# Designing an antibody Fv against a cupin barrel protein

Our target was the Cupin 2 conserved barrel domain-containing protein from Alphaproteobacteria.

Target sequence: MDRQTFEAELKRDGYEVATNTTPGVKVNPEHSHPFDVRAMVVQGAITITSGSETVTYKQGDTWDLARGCLHSESYGPEGAVVLFGRKM

Starting Fv, each chain numbered sequentially: VH: QVQLVQSGAEVKKPGASVKVSCKASGFTFTSHEMHWVRQAPGQRLEWMGWILTLIGLTIYDAKFQGRVTITRDTSASTAYMELSSLRSEDTAVYYCARTNNFDPESPVWGQGTLVTVSS VL: DIVMTQSPDSLAVSLGERATINCKSSQSLLDQIDERNELAWYQQKPGQPPKLLIYWASTRASGVPDRFSGSGSGTDFTLTISSLQAEDVAVYYCKQSYNQWTFGGGTKVEIK

Structure prediction before any mutation:
Amino acid sequence: MDRQTFEAELKRDGYEVATNTTPGVKVNPEHSHPFDVRAMVVQGAITITSGSETVTYKQGDTWDLARGCLHSESYGPEGAVVLFGRKM
Amino acid sequence: QVQLVQSGAEVKKPGASVKVSCKASGFTFTSHEMHWVRQAPGQRLEWMGWILTLIGLTIYDAKFQGRVTITRDTSASTAYMELSSLRSEDTAVYYCARTNNFDPESPVWGQGTLVTVSS
Amino acid sequence: DIVMTQSPDSLAVSLGERATINCKSSQSLLDQIDERNELAWYQQKPGQPPKLLIYWASTRASGVPDRFSGSGSGTDFTLTISSLQAEDVAVYYCKQSYNQWTFGGGTKVEIK
Repeated sequence: MDRQTFEAELKRDGYEVATNTTPGVKVNPEHSHPFDVRAMVVQGAITITSGSETVTYKQGDTWDLARGCLHSESYGPEGAVVLFGRKM
Repeated sequence: QVQLVQSGAEVKKPGASVKVSCKASGFTFTSHEMHWVRQAPGQRLEWMGWILTLIGLTIYDAKFQGRVTITRDTSASTAYMELSSLRSEDTAVYYCARTNNFDPESPVWGQGTLVTVSS
Repeated sequence: DIVMTQSPDSLAVSLGERATINCKSSQSLLDQIDERNELAWYQQKPGQPPKLLIYWASTRASGVPDRFSGSGSGTDFTLTISSLQAEDVAVYYCKQSYNQWTFGGGTKVEIK
């Protein structure tokens, strides 16, 4: 999915839109958010583990995390730029 | 009761290697990052690198790349830092520190290990 | 690489007076998803390891006296000691954890 389409859908659906940049290798152990998240990788890659599933998302890939959903995430040497929406 | 206990002081000659141990207790060893930081006499704190204890992934600061090796033994709840090709400038106190990105009060520091490199 | 610049290198403050220490980063330390600054302040006394005072730029760690406060966001951060006590004589360091770790150069605080 292209970035402009995803961003437009986020705004349509009432999400607060921003970008987050992780510059290199990082590991965020299991946590959750008090808000819903919808996200797209703009550059780089992110690996997310939730429950028994581990998925690596690359440029153009999207995912959802409902509020309270436990997950962990990791980034390789190139890090990632992630376009995301938060919905309180 | 969370503790990091480091091995004792060492005196080394230039060109030698040193391996400092950092034994953890009172917490789940594999749930944290272990960092190594040194401080030469009268100098600032200098980050050397870290290890993710669960999988053994390491990242080193560019200054130490090629001379430092950080390892762990999960069965012993112990991290190690080995620095090779020692020079007099490597004389410092070496610290281990644990941390977790989502537990902001998780940083716990070892007592420090003095390594003296003298000709 | 993120560069951390601390000022001043040293300062002398009378007992009970305010001490102010500044820290600048070469890039923003703000995580946009969780809206937190990856900036901590540490106190170090001679012969001791560093002790955490402030995390996420402005949150006081457990057991740290109320006279210590942190402020700032993005690239500019301040540690304030509102009423300096004798036991506050130490070197203070800022540390970024946005991309690995980088310490500031330290600020030595003394009693005037």

Every structure and binding outcome here was computed, and none was measured.

## 1. Light Asp34Met

We began in CDR-L1 with light Asp34Met, replacing an aspartate that hydrogen-bonded to target His33. Predicted binding was far weaker, and the starting design remained the running best. The variant could not be placed reliably on the target, so we can only suspect that the lost polar contact mattered.

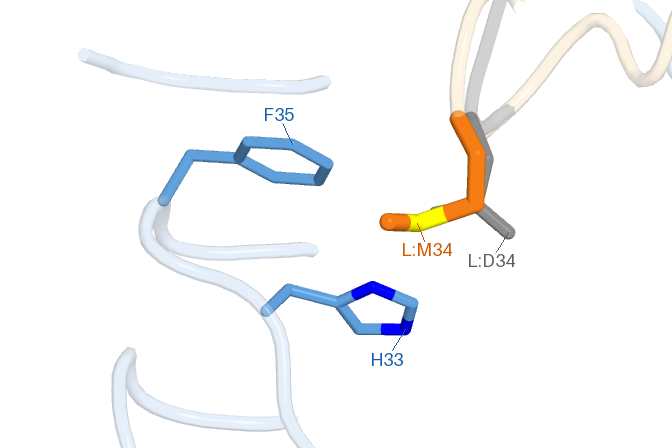
Light Asp34Met near target His33 and Phe35, with the old side chain gray, the new one orange and target residues blue. In every panel, a dashed line is a polar contact in that particular model; the text counts only contacts that most of the models share.

## 2. Light Ile33Phe/Asp34Phe

Next came light Ile33Phe/Asp34Phe. Next to that same aspartate, light Ile33 had rested against target Asn20, Phe35 and Phe84, with a backbone hydrogen bond to Arg86. Predicted binding was greatly improved, and this became the running best.

Light Phe33 kept those contacts and added packing against target His33, Val37 and Arg86, while light Phe34 lay against target His33. The rings probably covered this partly aromatic surface more fully, though we cannot credit either change alone.

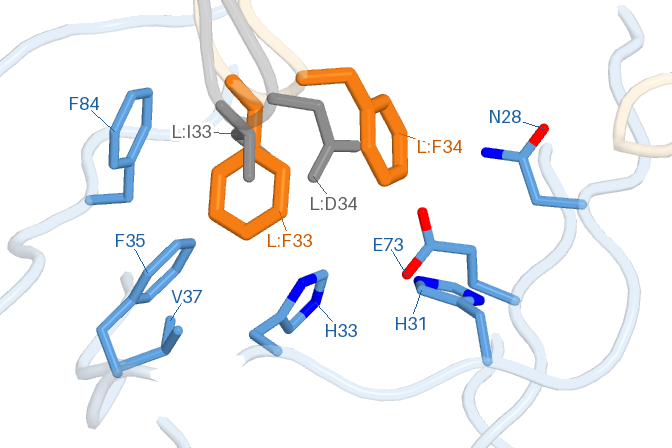
Light Ile33Phe/Asp34Phe with target His33, Phe35, Val37 and Phe84.

## 3. Heavy Phe102Lys/light Gln32Glu

Heavy Phe102Lys/light Gln32Glu altered both chains. The phenylalanine, in CDR-H3, had touched target Asn28, Pro29 and His31; the glutamine, in CDR-L1, had met target Asn20 through packing and a backbone hydrogen bond. The variant scored far below the running best. No dependable complex emerged, and either new charge might have been responsible.

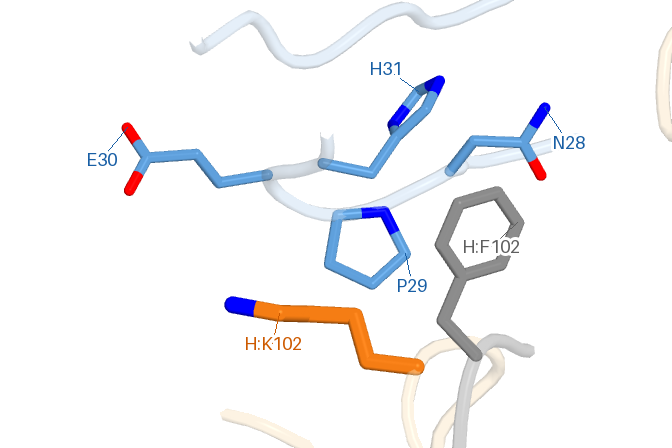
Heavy Phe102Lys laid onto the earlier design's pose, beside target Asn28, Pro29 and His31.

## 4. Light Phe34Met

What about light Phe34Met, which swapped the ring against target His33 for a flexible chain? Predicted binding was sharply reduced. The antibody shifted, the methionine settled against target Asn28, Pro29 and His31, and heavy Phe102 lost target Asn28 and His31. Light Phe33 also left target His33. The ring at light 34 may therefore have helped seat both loops.

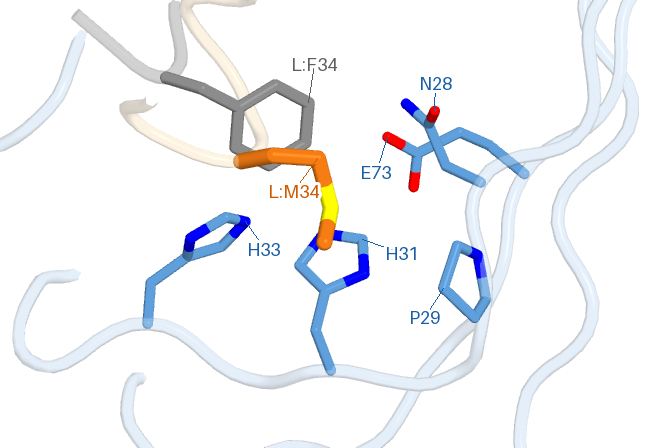
Light Phe34Met with target Asn28, Pro29, His31 and His33.

## 5. Light Gln32Glu/Phe34Met

Light Gln32Glu/Phe34Met replaced residues touching target Asn20 and His33, respectively. The pair was expected to hurt binding badly. There was no trustworthy structure to inspect, but the methionine's effect alone suggested that it could account for the loss.

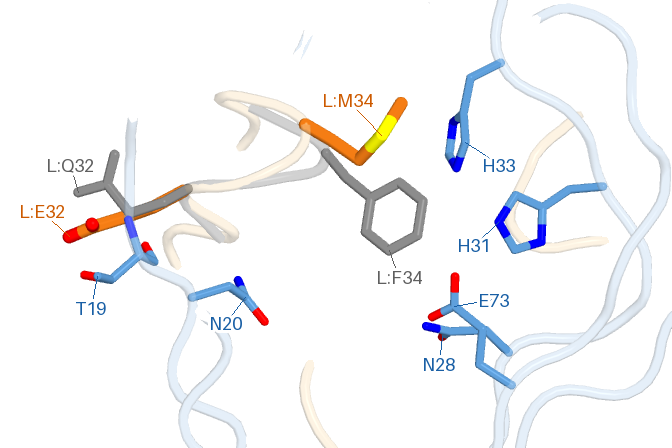
Light Gln32Glu/Phe34Met near target Thr19, Asn20, His31 and His33.

## 6. Light Phe34Met/Arg36Tyr

Light Phe34Met/Arg36Tyr exchanged the ring on target His33 along with a CDR-L1 arginine that had no lasting target contact. Predicted binding was much weaker than for the running best. The antibody's placement was uncertain, and the tyrosine apparently could not make up for the missing ring.

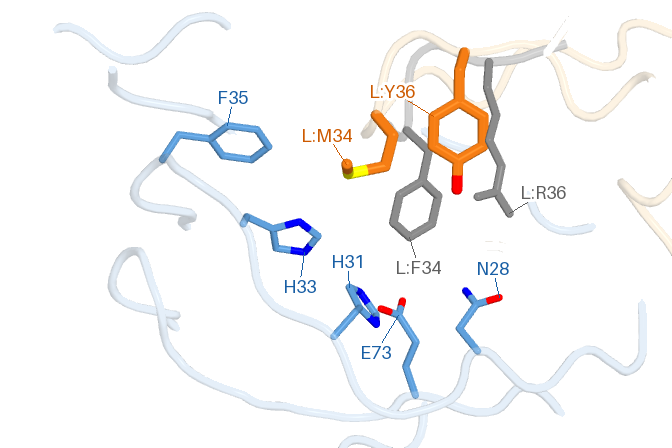
Light Phe34Met/Arg36Tyr near target His31, His33 and Phe35.

## 7. Heavy Phe102Lys

Heavy Phe102Lys then appeared alone, at the residue lying against target Asn28, Pro29 and His31. It scored far below the running best and gave no reliable binding geometry. A flexible, charged lysine was probably a poor substitute for a flat face against the proline and histidine rings.

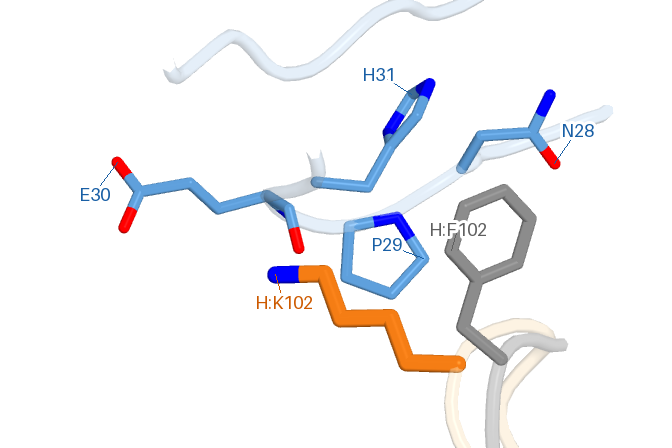
Heavy Phe102Lys superimposed on the earlier design's pose, with target Asn28 through His31.

## 8. Light Asn99Ile

Light Asn99Ile took us to CDR-L3, where the asparagine had touched target Pro23. Predicted binding was stronger, and the change joined the running best. The isoleucine covered target Pro23 and Gly24, plausibly a better match for that small nonpolar patch. Elsewhere, light Tyr98 gained a backbone hydrogen bond to target Lys26, and light Gln32 regained its starting contacts with target Thr19 and Phe84.

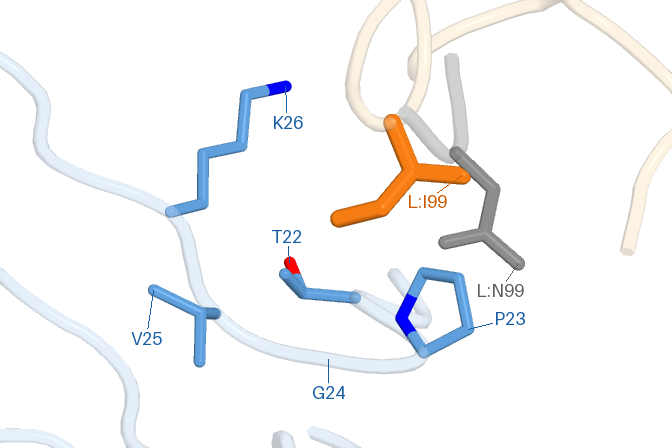
Light Asn99Ile beside target Pro23, Gly24 and Lys26.

## 9. Light Gln32Glu

Light Gln32Glu, now by itself, put a charge on the residue that contacted target Thr19, Asn20 and Phe84. Predicted binding was essentially unchanged, and the running best kept glutamine. Glutamate preserved the packing and the backbone hydrogen bond to target Asn20, suggesting that shape mattered more than charge here.

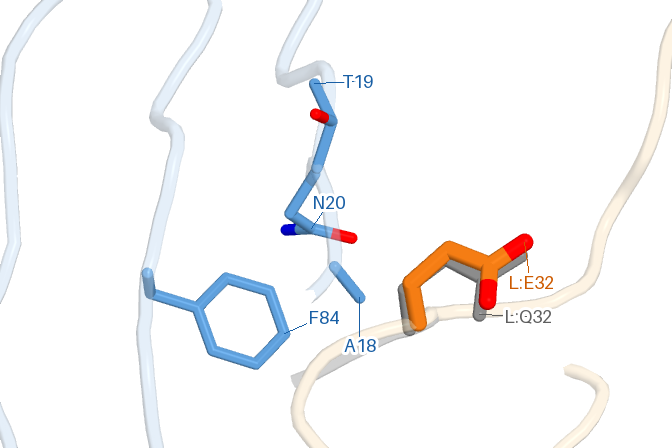
Light Gln32Glu with target Thr19, Asn20 and Phe84.

## 10. Heavy Glu33Phe/light Phe34Met

In heavy Glu33Phe/light Phe34Met, the CDR-H1 glutamate had only grazed target Val27, while the light-chain ring by now touched target His31 and His33. Predicted binding was reduced.

The new phenylalanine reached target Val27, and the methionine again lay on target Asn28, Pro29 and His31. However, heavy Leu52 and Asn101 lost contacts with target Val27, and heavy Phe102 lost target His31. These losses may have outweighed the gains.

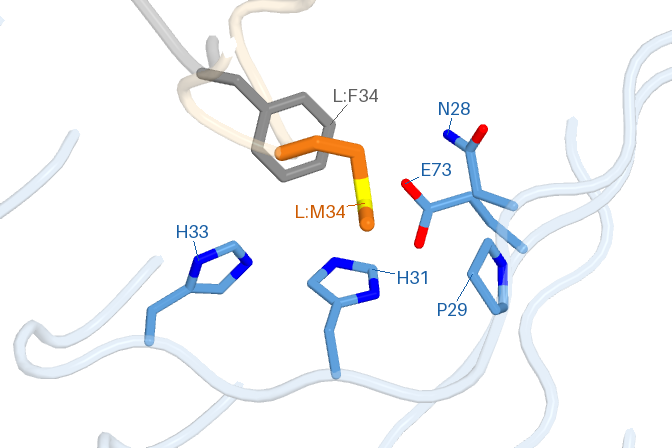
Light Phe34Met among target Asn28, Pro29, His31 and His33.

## 11. Light Glu35Tyr

Light Glu35Tyr replaced a CDR-L1 glutamate that formed a salt bridge with target Arg86 but also sat near the like charge of target Glu16. This variant scored below the running best. The tyrosine found no stable partner, and light Gln32 lost target Phe84. Perhaps the bulky ring gave up the salt bridge while fitting poorly at this edge.

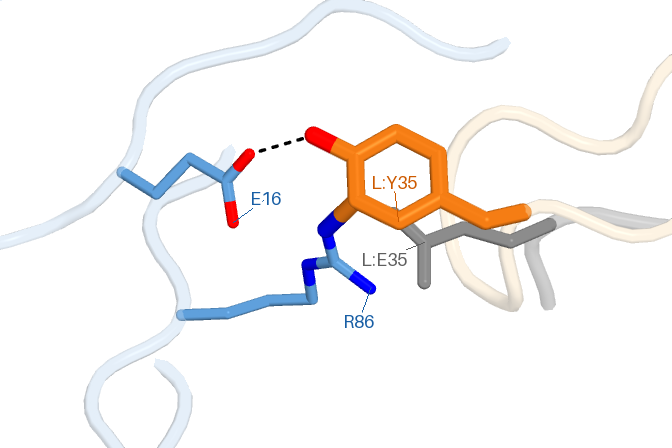
Light Glu35Tyr with target Glu16 and Arg86.

## 12. Light Gln32Glu/Phe34Met

Light Gln32Glu/Phe34Met returned, now alongside light Ile99. The glutamine had touched target Thr19, Asn20 and Phe84, and the phenylalanine target His31 and His33. Predicted binding was far weaker.

The methionine kept only target His31, and neighboring light Phe33 lost target Phe35, Val37 and its hydrogen bond to Arg86. Since the glutamate alone had been neutral, methionine was the likelier cause.

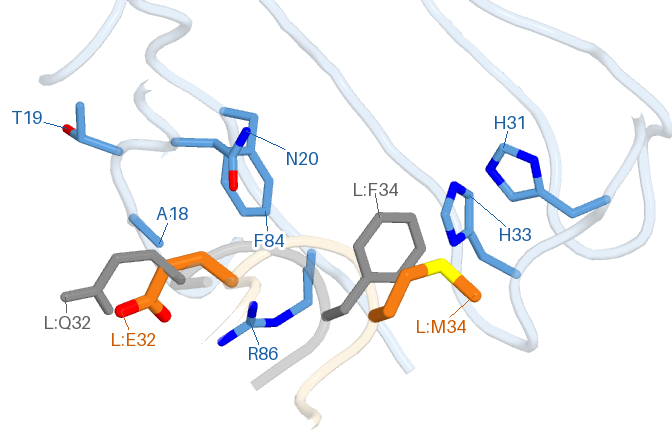
Light Gln32Glu/Phe34Met with target Asn20, His31, His33, Phe84 and Arg86.

## 13. Heavy Asn100Leu/Phe102Tyr

Back in CDR-H3 came heavy Asn100Leu/Phe102Tyr. The asparagine had just brushed target Pro29, whereas the phenylalanine had covered target Asn28, Pro29 and His31. Together, the changes were expected to hurt binding severely. Leucine made no persistent contact, and tyrosine kept target Pro29 and His31 but not Asn28. Those small differences did not explain so large a drop.

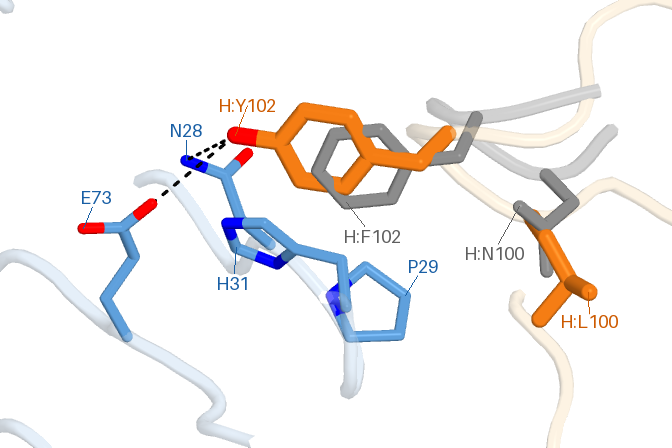
Heavy Asn100Leu/Phe102Tyr near target Asn28, Pro29 and His31.

## 14. Heavy Phe102Tyr

Heavy Phe102Tyr alone added a hydroxyl to the ring facing target Asn28, Pro29 and His31. Predicted binding was improved, giving us a new running best.

The tyrosine lay against target Pro29 and His31 and hydrogen-bonded to both, reaching the proline through its backbone. It likely helped by adding polar bonds while retaining an aromatic face. That also pointed to heavy Asn100Leu as the liability in the previous pair.

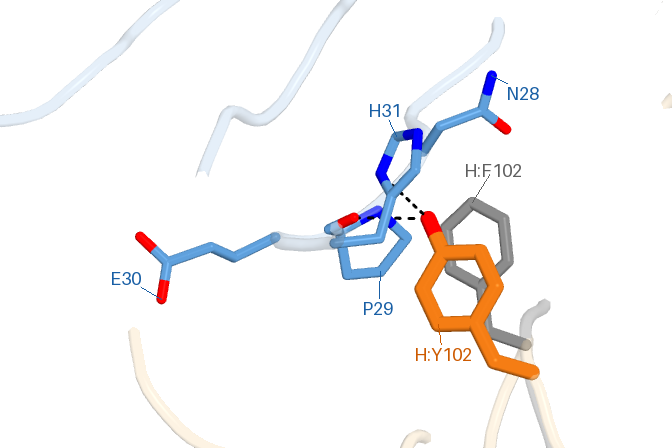
Heavy Phe102Tyr with target Asn28, Pro29, Glu30 and His31.

## 15. Light Phe34Trp/Glu35Ser

Light Phe34Trp/Glu35Ser enlarged the ring on target His33 and replaced the glutamate that paired with target Arg86 near Glu16. The variant scored above the running best and took its place.

Tryptophan spanned target His33 and Phe35, while serine scarcely reached target Arg86. Broader aromatic packing, relief of charge repulsion, or both may have repaid the lost salt bridge; neither change was tested alone.

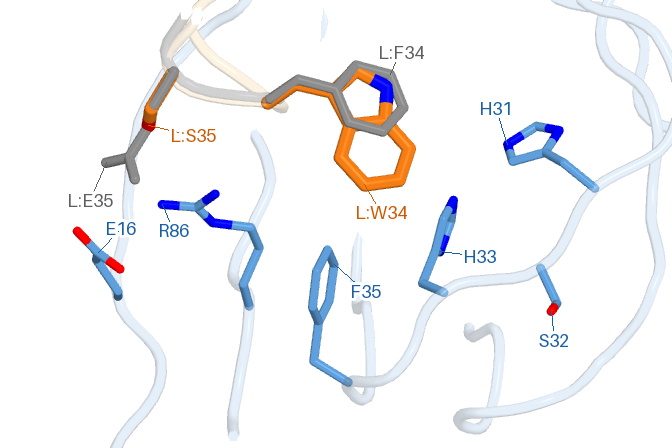
Light Phe34Trp/Glu35Ser with target Glu16, His33, Phe35 and Arg86.

## What this target wants from a binder

That variant was the best overall, with far stronger predicted binding than the start. It carried heavy Phe102Tyr and light Ile33Phe/Asp34Trp/Glu35Ser/Asn99Ile.

Final Fv: VH: QVQLVQSGAEVKKPGASVKVSCKASGFTFTSHEMHWVRQAPGQRLEWMGWILTLIGLTIYDAKFQGRVTITRDTSASTAYMELSSLRSEDTAVYYCARTNNYDPESPVWGQGTLVTVSS VL: DIVMTQSPDSLAVSLGERATINCKSSQSLLDQFWSRNELAWYQQKPGQPPKLLIYWASTRASGVPDRFSGSGSGTDFTLTISSLQAEDVAVYYCKQSYIQWTFGGGTKVEIK

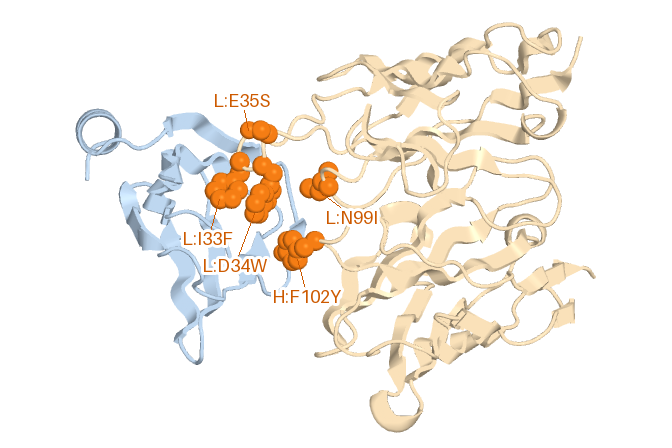
The final complex, with the target pale blue, the binder pale orange and side chains that differ from the start as orange spheres.

So what should we take home? The predictions favored aromatic side chains at the heart of the interface: light Phe33 against target His33, Phe35, Val37 and Phe84, light Trp34 beside it, and heavy Tyr102 packing and hydrogen-bonding at target Pro29 and His31. They also favored nonpolar isoleucine at light 99, over target Pro23 and Gly24. Around these, light Tyr98 and Gln100 bonded to the target backbone, and hydrophobic CDR-H2 residues covered target Val25, Val27 and Pro29.

Light 32 accepted glutamine or glutamate, and light 35 accepted a small serine alongside the tryptophan. The predictions argued against methionine at light 34, lysine at heavy 102, tyrosine at light 35 and, probably, leucine at heavy 100.